The target was Prophage P1 protein 56 from Lactobacillus plantarum.

Target sequence: MLLKLNSANEIIEYCEIGTLGEGSIEFLGDLPTDFYDTFLPKKYLLQDESVIANSSYTAPTNDLPTLPPTAEQQALTAMAQQAAEHQQHISSLEKALTALAQGGKN

Starting minibinder sequence: GPPRYYEAKGPPIRDDGRALVVVPEPTSRNSVRLFLADAKTGERVRQLANITFDDDDDDAAAPVRTRRMTLDYPGRSRPVTVRRYQ

All structures and effects on binding described here were computed, and none was measured.

The first candidate carried I51N, in the binder's fifth strand. The starting design had no reliable placement on the target, so no contacts could be assigned to I51. The mutation was predicted to be deleterious and was dropped. Placement remained uncertain, leaving no contacts to explain the result.

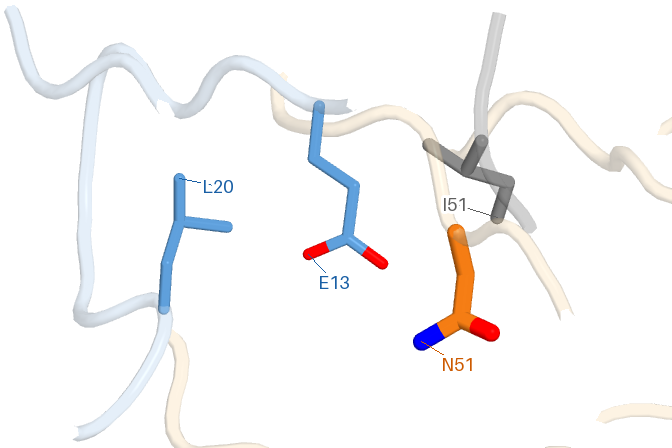
I51N near target E13 and L20, with the old side chain in gray, the new one in orange and target residues in blue. Each close-up shows one of several predicted models, with close polar atoms joined by dashes; only those that persist from model to model count as bonds in the text.

The next candidate combined Y6N in the first strand with R46Y in the fifth, again at positions with no assignable contacts. Predicted affinity decreased, and the starting design remained the current lead. No dependable complex emerged, and neither mutation could be blamed individually.

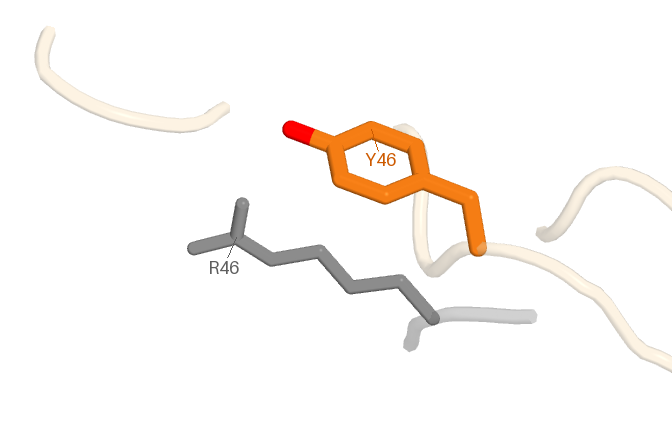
R46Y, with the old binder overlaid on the new pose and no target residue close enough to draw.

N50S shortened another fifth-strand residue whose partners were unknown. It was predicted to be strongly advantageous and became the current lead. The binder now docked convincingly, with S50 making a backbone-to-backbone hydrogen bond to target Y14 and resting against target Y14 and F39. The smaller serine probably fitted beside these aromatic rings more easily, letting the two strands pair.

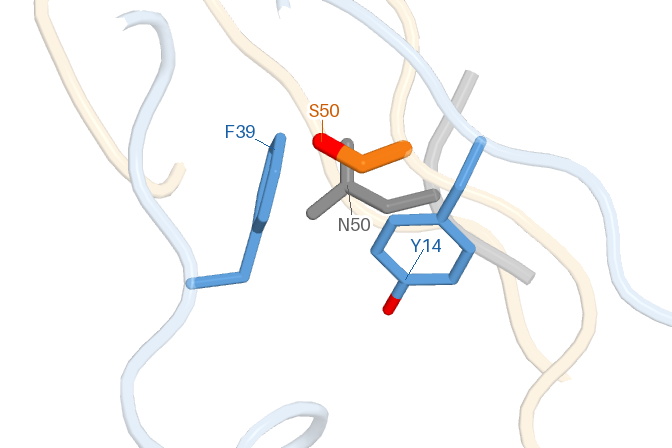
N50S with target Y14 and F39.

Q47R replaced a fifth-strand glutamine that hydrogen-bonded to target Y14 and lay against target Y36. Predicted affinity increased, and the mutation was carried forward. In a shifted pose, R47 gave up the Y14 bond but kept the Y36 contact and formed a salt bridge with target E16. Arginine likely suited the site because its long chain could pack while its charged tip reached the acid.

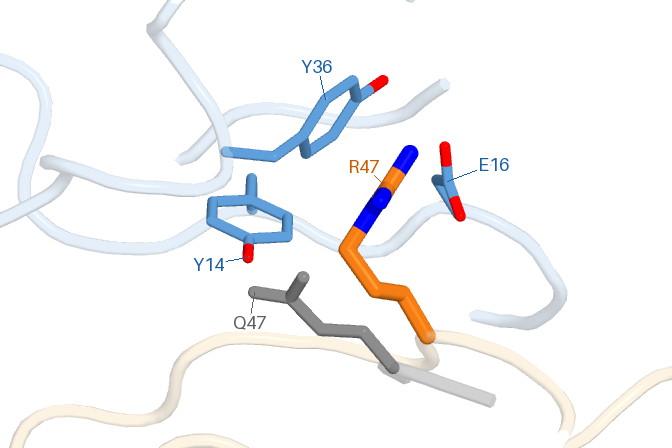
Q47R with target Y14, E16 and Y36.

In the sixth strand, T70R replaced a threonine that paired backbones with target T19 and also hydrogen-bonded through its hydroxyl to that residue's backbone and side chain. The mutation was predicted to be severely damaging and was discarded. R70 kept only the backbone pairing, and as the binder moved, its D72 replaced L71 against target I17. A long, charged side chain may have fitted poorly where a compact, strand-favoring one had been.

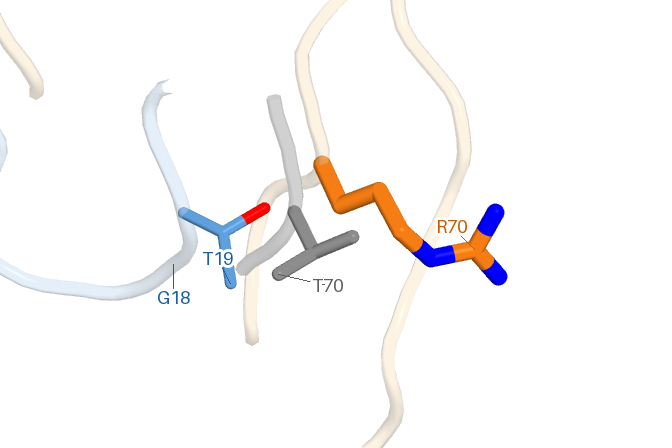
T70R with target G18 and T19.

I51L altered a side chain that only grazed target E13 and L20. It was predicted to be neutral, and the current lead stood. Leucine made the same marginal contacts. The pose shifted, costing binder R67 its hydrogen bond to the target L20 backbone and binder T70 both hydroxyl bonds to target T19. Losing those hydroxyl bonds was therefore unlikely to explain the T70R result by itself.

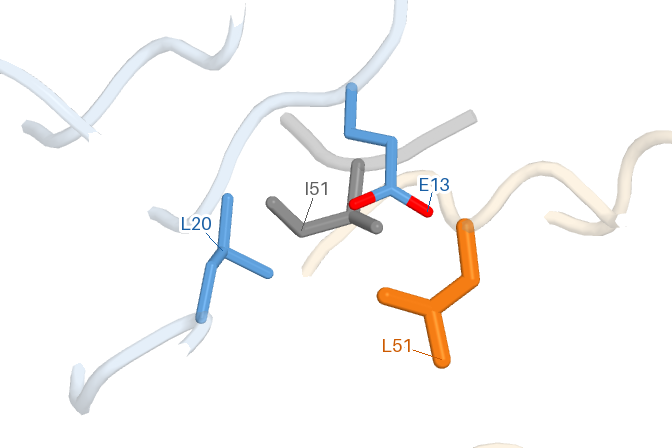
I51L with target E13 and L20.

K40R and L48I were tried together. Binder K40, in a loop, had no consistent contact, while fifth-strand L48 paired backbones with target E16 and leaned on target I17. The pair was predicted to be beneficial, and both entered the current lead. I48 preserved the leucine's contacts, and the R40 backbone gained a hydrogen bond to target Q81. In the adjusted pose, binder T70 lost its hydroxyl bond to the target T19 backbone. This candidate alone could not show which mutation mattered.

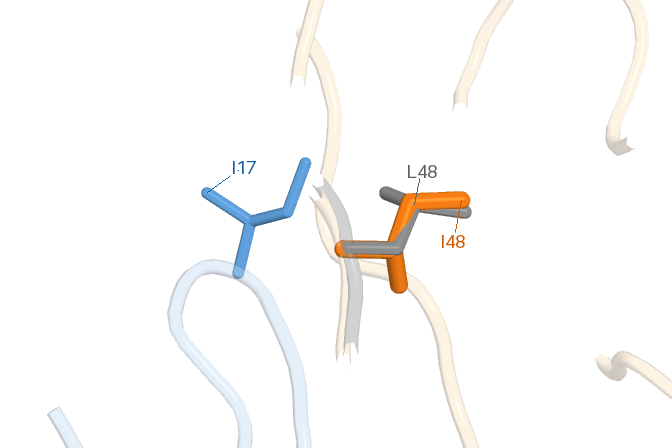
L48I with target I17, the old binder overlaid on the new pose.

Another candidate paired P24I with T52L. Third-strand P24 rested on target L76, while fifth-strand T52 hydrogen-bonded to the target I12 backbone, bonded through its own backbone to target E13 and touched target P41. The combination was predicted to be tolerated but was not adopted. I24 had no lasting contact. L52 lost the I12 bond, kept the E13 bond and packed against all three of the threonine's partners, while a shift restored binder T70's hydroxyl bond to the target T19 backbone. Gains and losses may have cancelled.

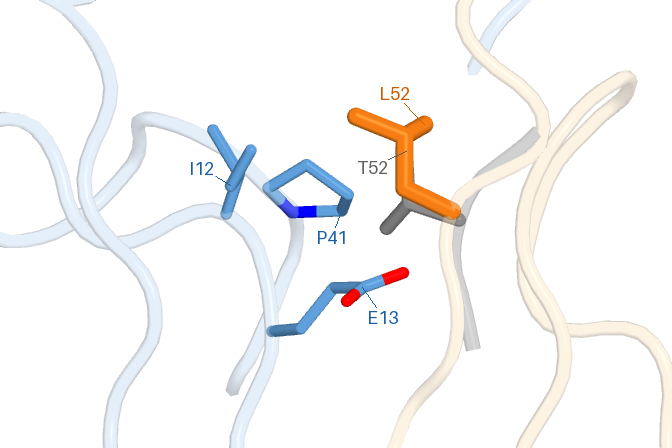
T52L with target I12, E13 and P41.

I51K put a positive charge where isoleucine skimmed target E13 and L20. Predicted affinity was essentially unchanged, so I51 stayed. K51 packed against E13 and formed a salt bridge with it. Meanwhile the pose moved, and binder R67 lost its own E13 bridge, its bond to the L20 backbone and its unfavorable proximity to target K4. One salt bridge seemed simply to have replaced another.

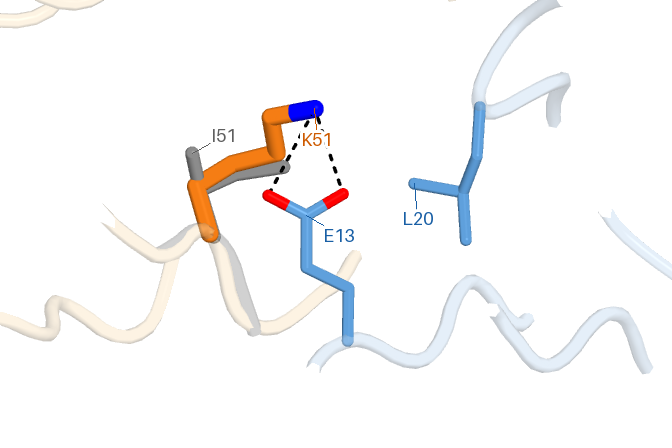
I51K with target E13 and L20.

V23L enlarged a third-strand residue that had no persistent contact with the target. It was predicted to be neutral and was not retained. L23 likewise found no steady partner, which probably explained the small effect, although a shift brought binder R29 against target D63.

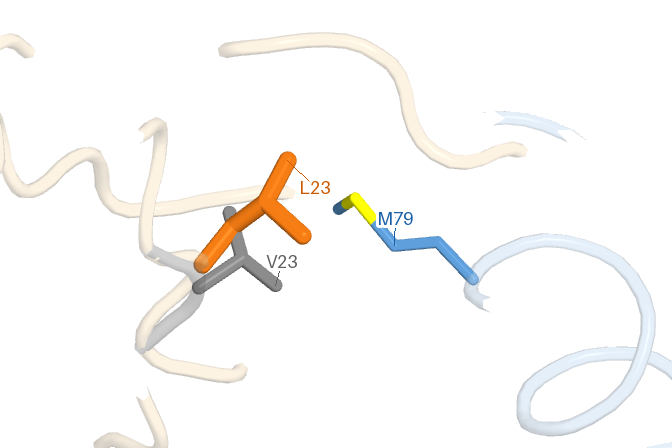
V23L with target M79, the old binder overlaid on the new pose.

Y5R replaced a first-strand tyrosine that only brushed target L67. Predicted affinity decreased sharply, and the mutation was rejected. The binder could no longer be placed reliably. So slight a contact did not explain the loss, though the ring may have supported the binder's own fold.

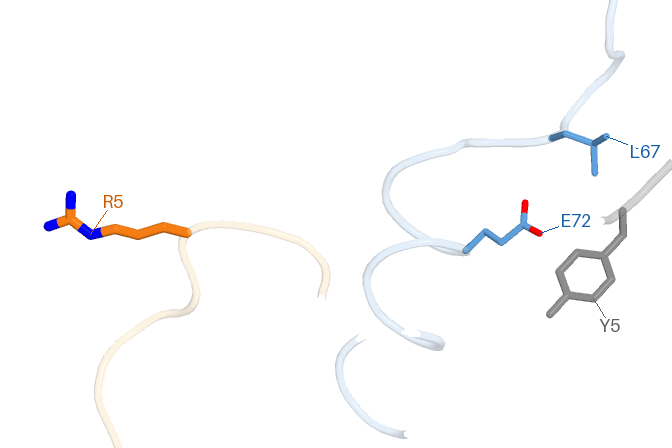
Y5R overlaid on the earlier pose, with target L67 and E72.

Y5H changed the same tyrosine, this time alongside I48W, at the isoleucine that paired with the target E16 backbone and touched target I17. The candidate was predicted to be deleterious and was set aside. H5 made no consistent contact, whereas W48 kept both interactions and added a hydrogen bond to the I17 backbone. In the altered pose, binder I51 and T70 also packed against target E13 and T19, respectively. These added contacts did not explain the decline, which could have come from losing the tyrosine, accommodating the tryptophan, or both.

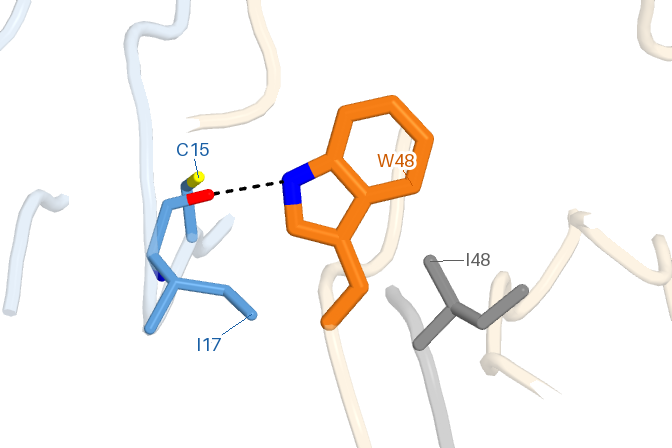
I48W with target C15 and I17.

In the second strand, R14K exchanged an arginine that lightly touched target Q88 for another basic residue. It was predicted to be highly damaging, and R14 was kept. No credible docking remained. The faint original contact offered no explanation, but positive charge alone was apparently insufficient here.

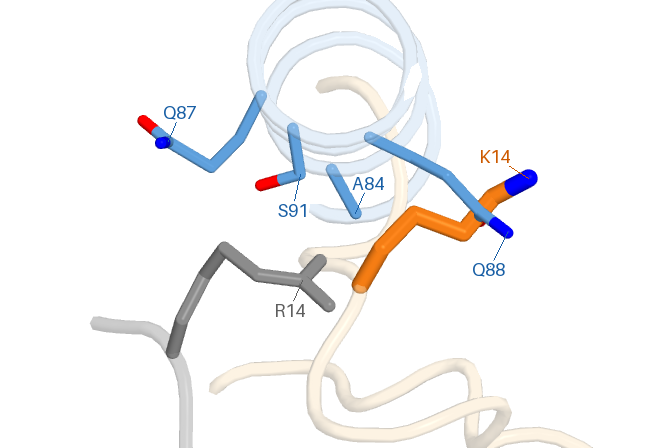
R14K overlaid on the earlier pose, with target A84, Q87, Q88 and S91.

E25D and R33E came together. Third-strand E25 had no regular target partner, while fourth-strand R33 hydrogen-bonded to the backbone of target Y36. Predicted affinity decreased steeply, and neither mutation was kept. The complex became uncertain. Glutamate could not donate arginine's hydrogen bond and might have been repelled by target D37, but the effect of R33E was never separated from that of E25D.

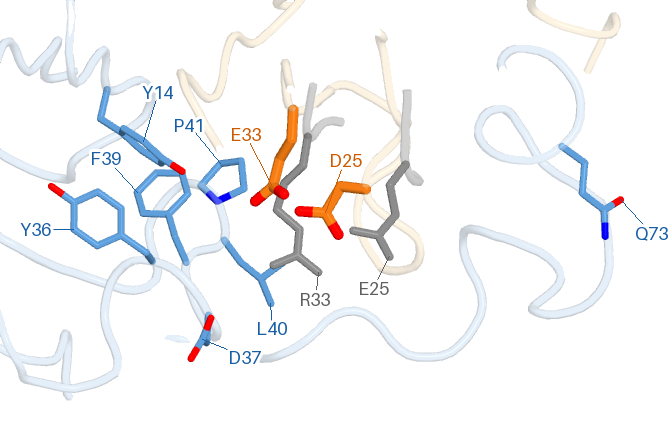
R33E and E25D with target Y14, Y36, D37, F39, L40, P41 and Q73.

R40K restored the original lysine at the loop position whose backbone bonded to target Q81, leaving binder I48 in place. The reversion was predicted to be strongly deleterious, so R40 stayed. The binder lost its well-defined placement. Because this candidate amounted to L48I without K40R, it suggested that arginine had carried their joint gain. A backbone bond, which lysine could also make, did not explain the preference.

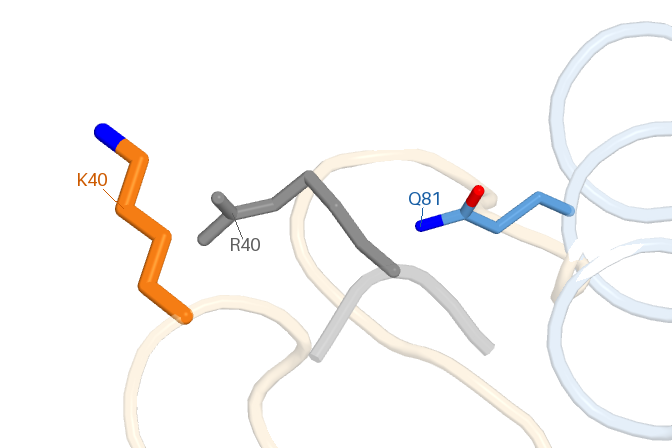
R40K overlaid on the earlier pose, with target Q81.

P24S replaced the proline that sat against target L76. It was predicted to be tolerated, and the current lead was unchanged. S24 had no stable contact, but the binder shifted, so that its R29 backbone bonded to target D63 and its T70 hydroxyl to the target T19 backbone. As in the candidate containing P24I, the proline's contact appeared dispensable.

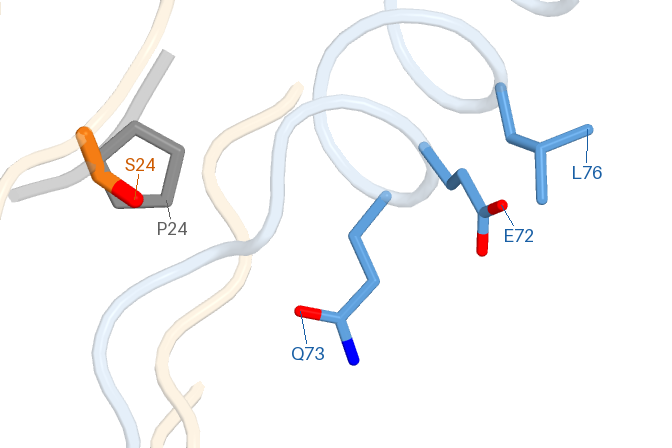
P24S with target E72, Q73 and L76.

The best design overall carried K40R, Q47R, L48I and N50S. It had a confidently modelled interface and a predicted affinity far above that of the start.

Final sequence: GPPRYYEAKGPPIRDDGRALVVVPEPTSRNSVRLFLADARTGERVRRIASITFDDDDDDAAAPVRTRRMTLDYPGRSRPVTVRRYQ

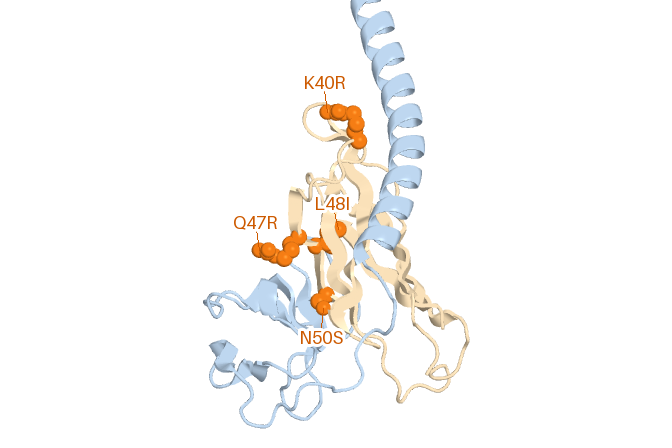
The final complex, with the target in pale blue, the binder in pale orange and side chains that differ from the start as orange spheres.

The predictions favored a binder that paired its strands with the target's I12 to T19 stretch: binder I48 and S50 with target E16 and Y14, and binder T70 and D72 with target T19 and I17. On the binder, they favored a small serine at position 50 beside target Y14 and F39, arginine at 47 to reach target E16, and threonine over arginine at 70. An aliphatic residue at 48 joined binder R46, L71 and Y73 around target I17. Arginine was preferred to lysine at binder position 14 and, at least alongside I48, at 40.

Binder positions 23, 24 and 52 accepted the changes tried without a predicted gain, as did 51 with leucine or lysine, although asparagine there was disfavored in the starting design. The predictions argued against replacing binder Y5 with arginine, and against the pairs Y5H with I48W, E25D with R33E, and Y6N with R46Y. They also favored caution at binder residues with little visible contact, since mutations at Y5 and R14 were enough to unsettle the whole modelled complex.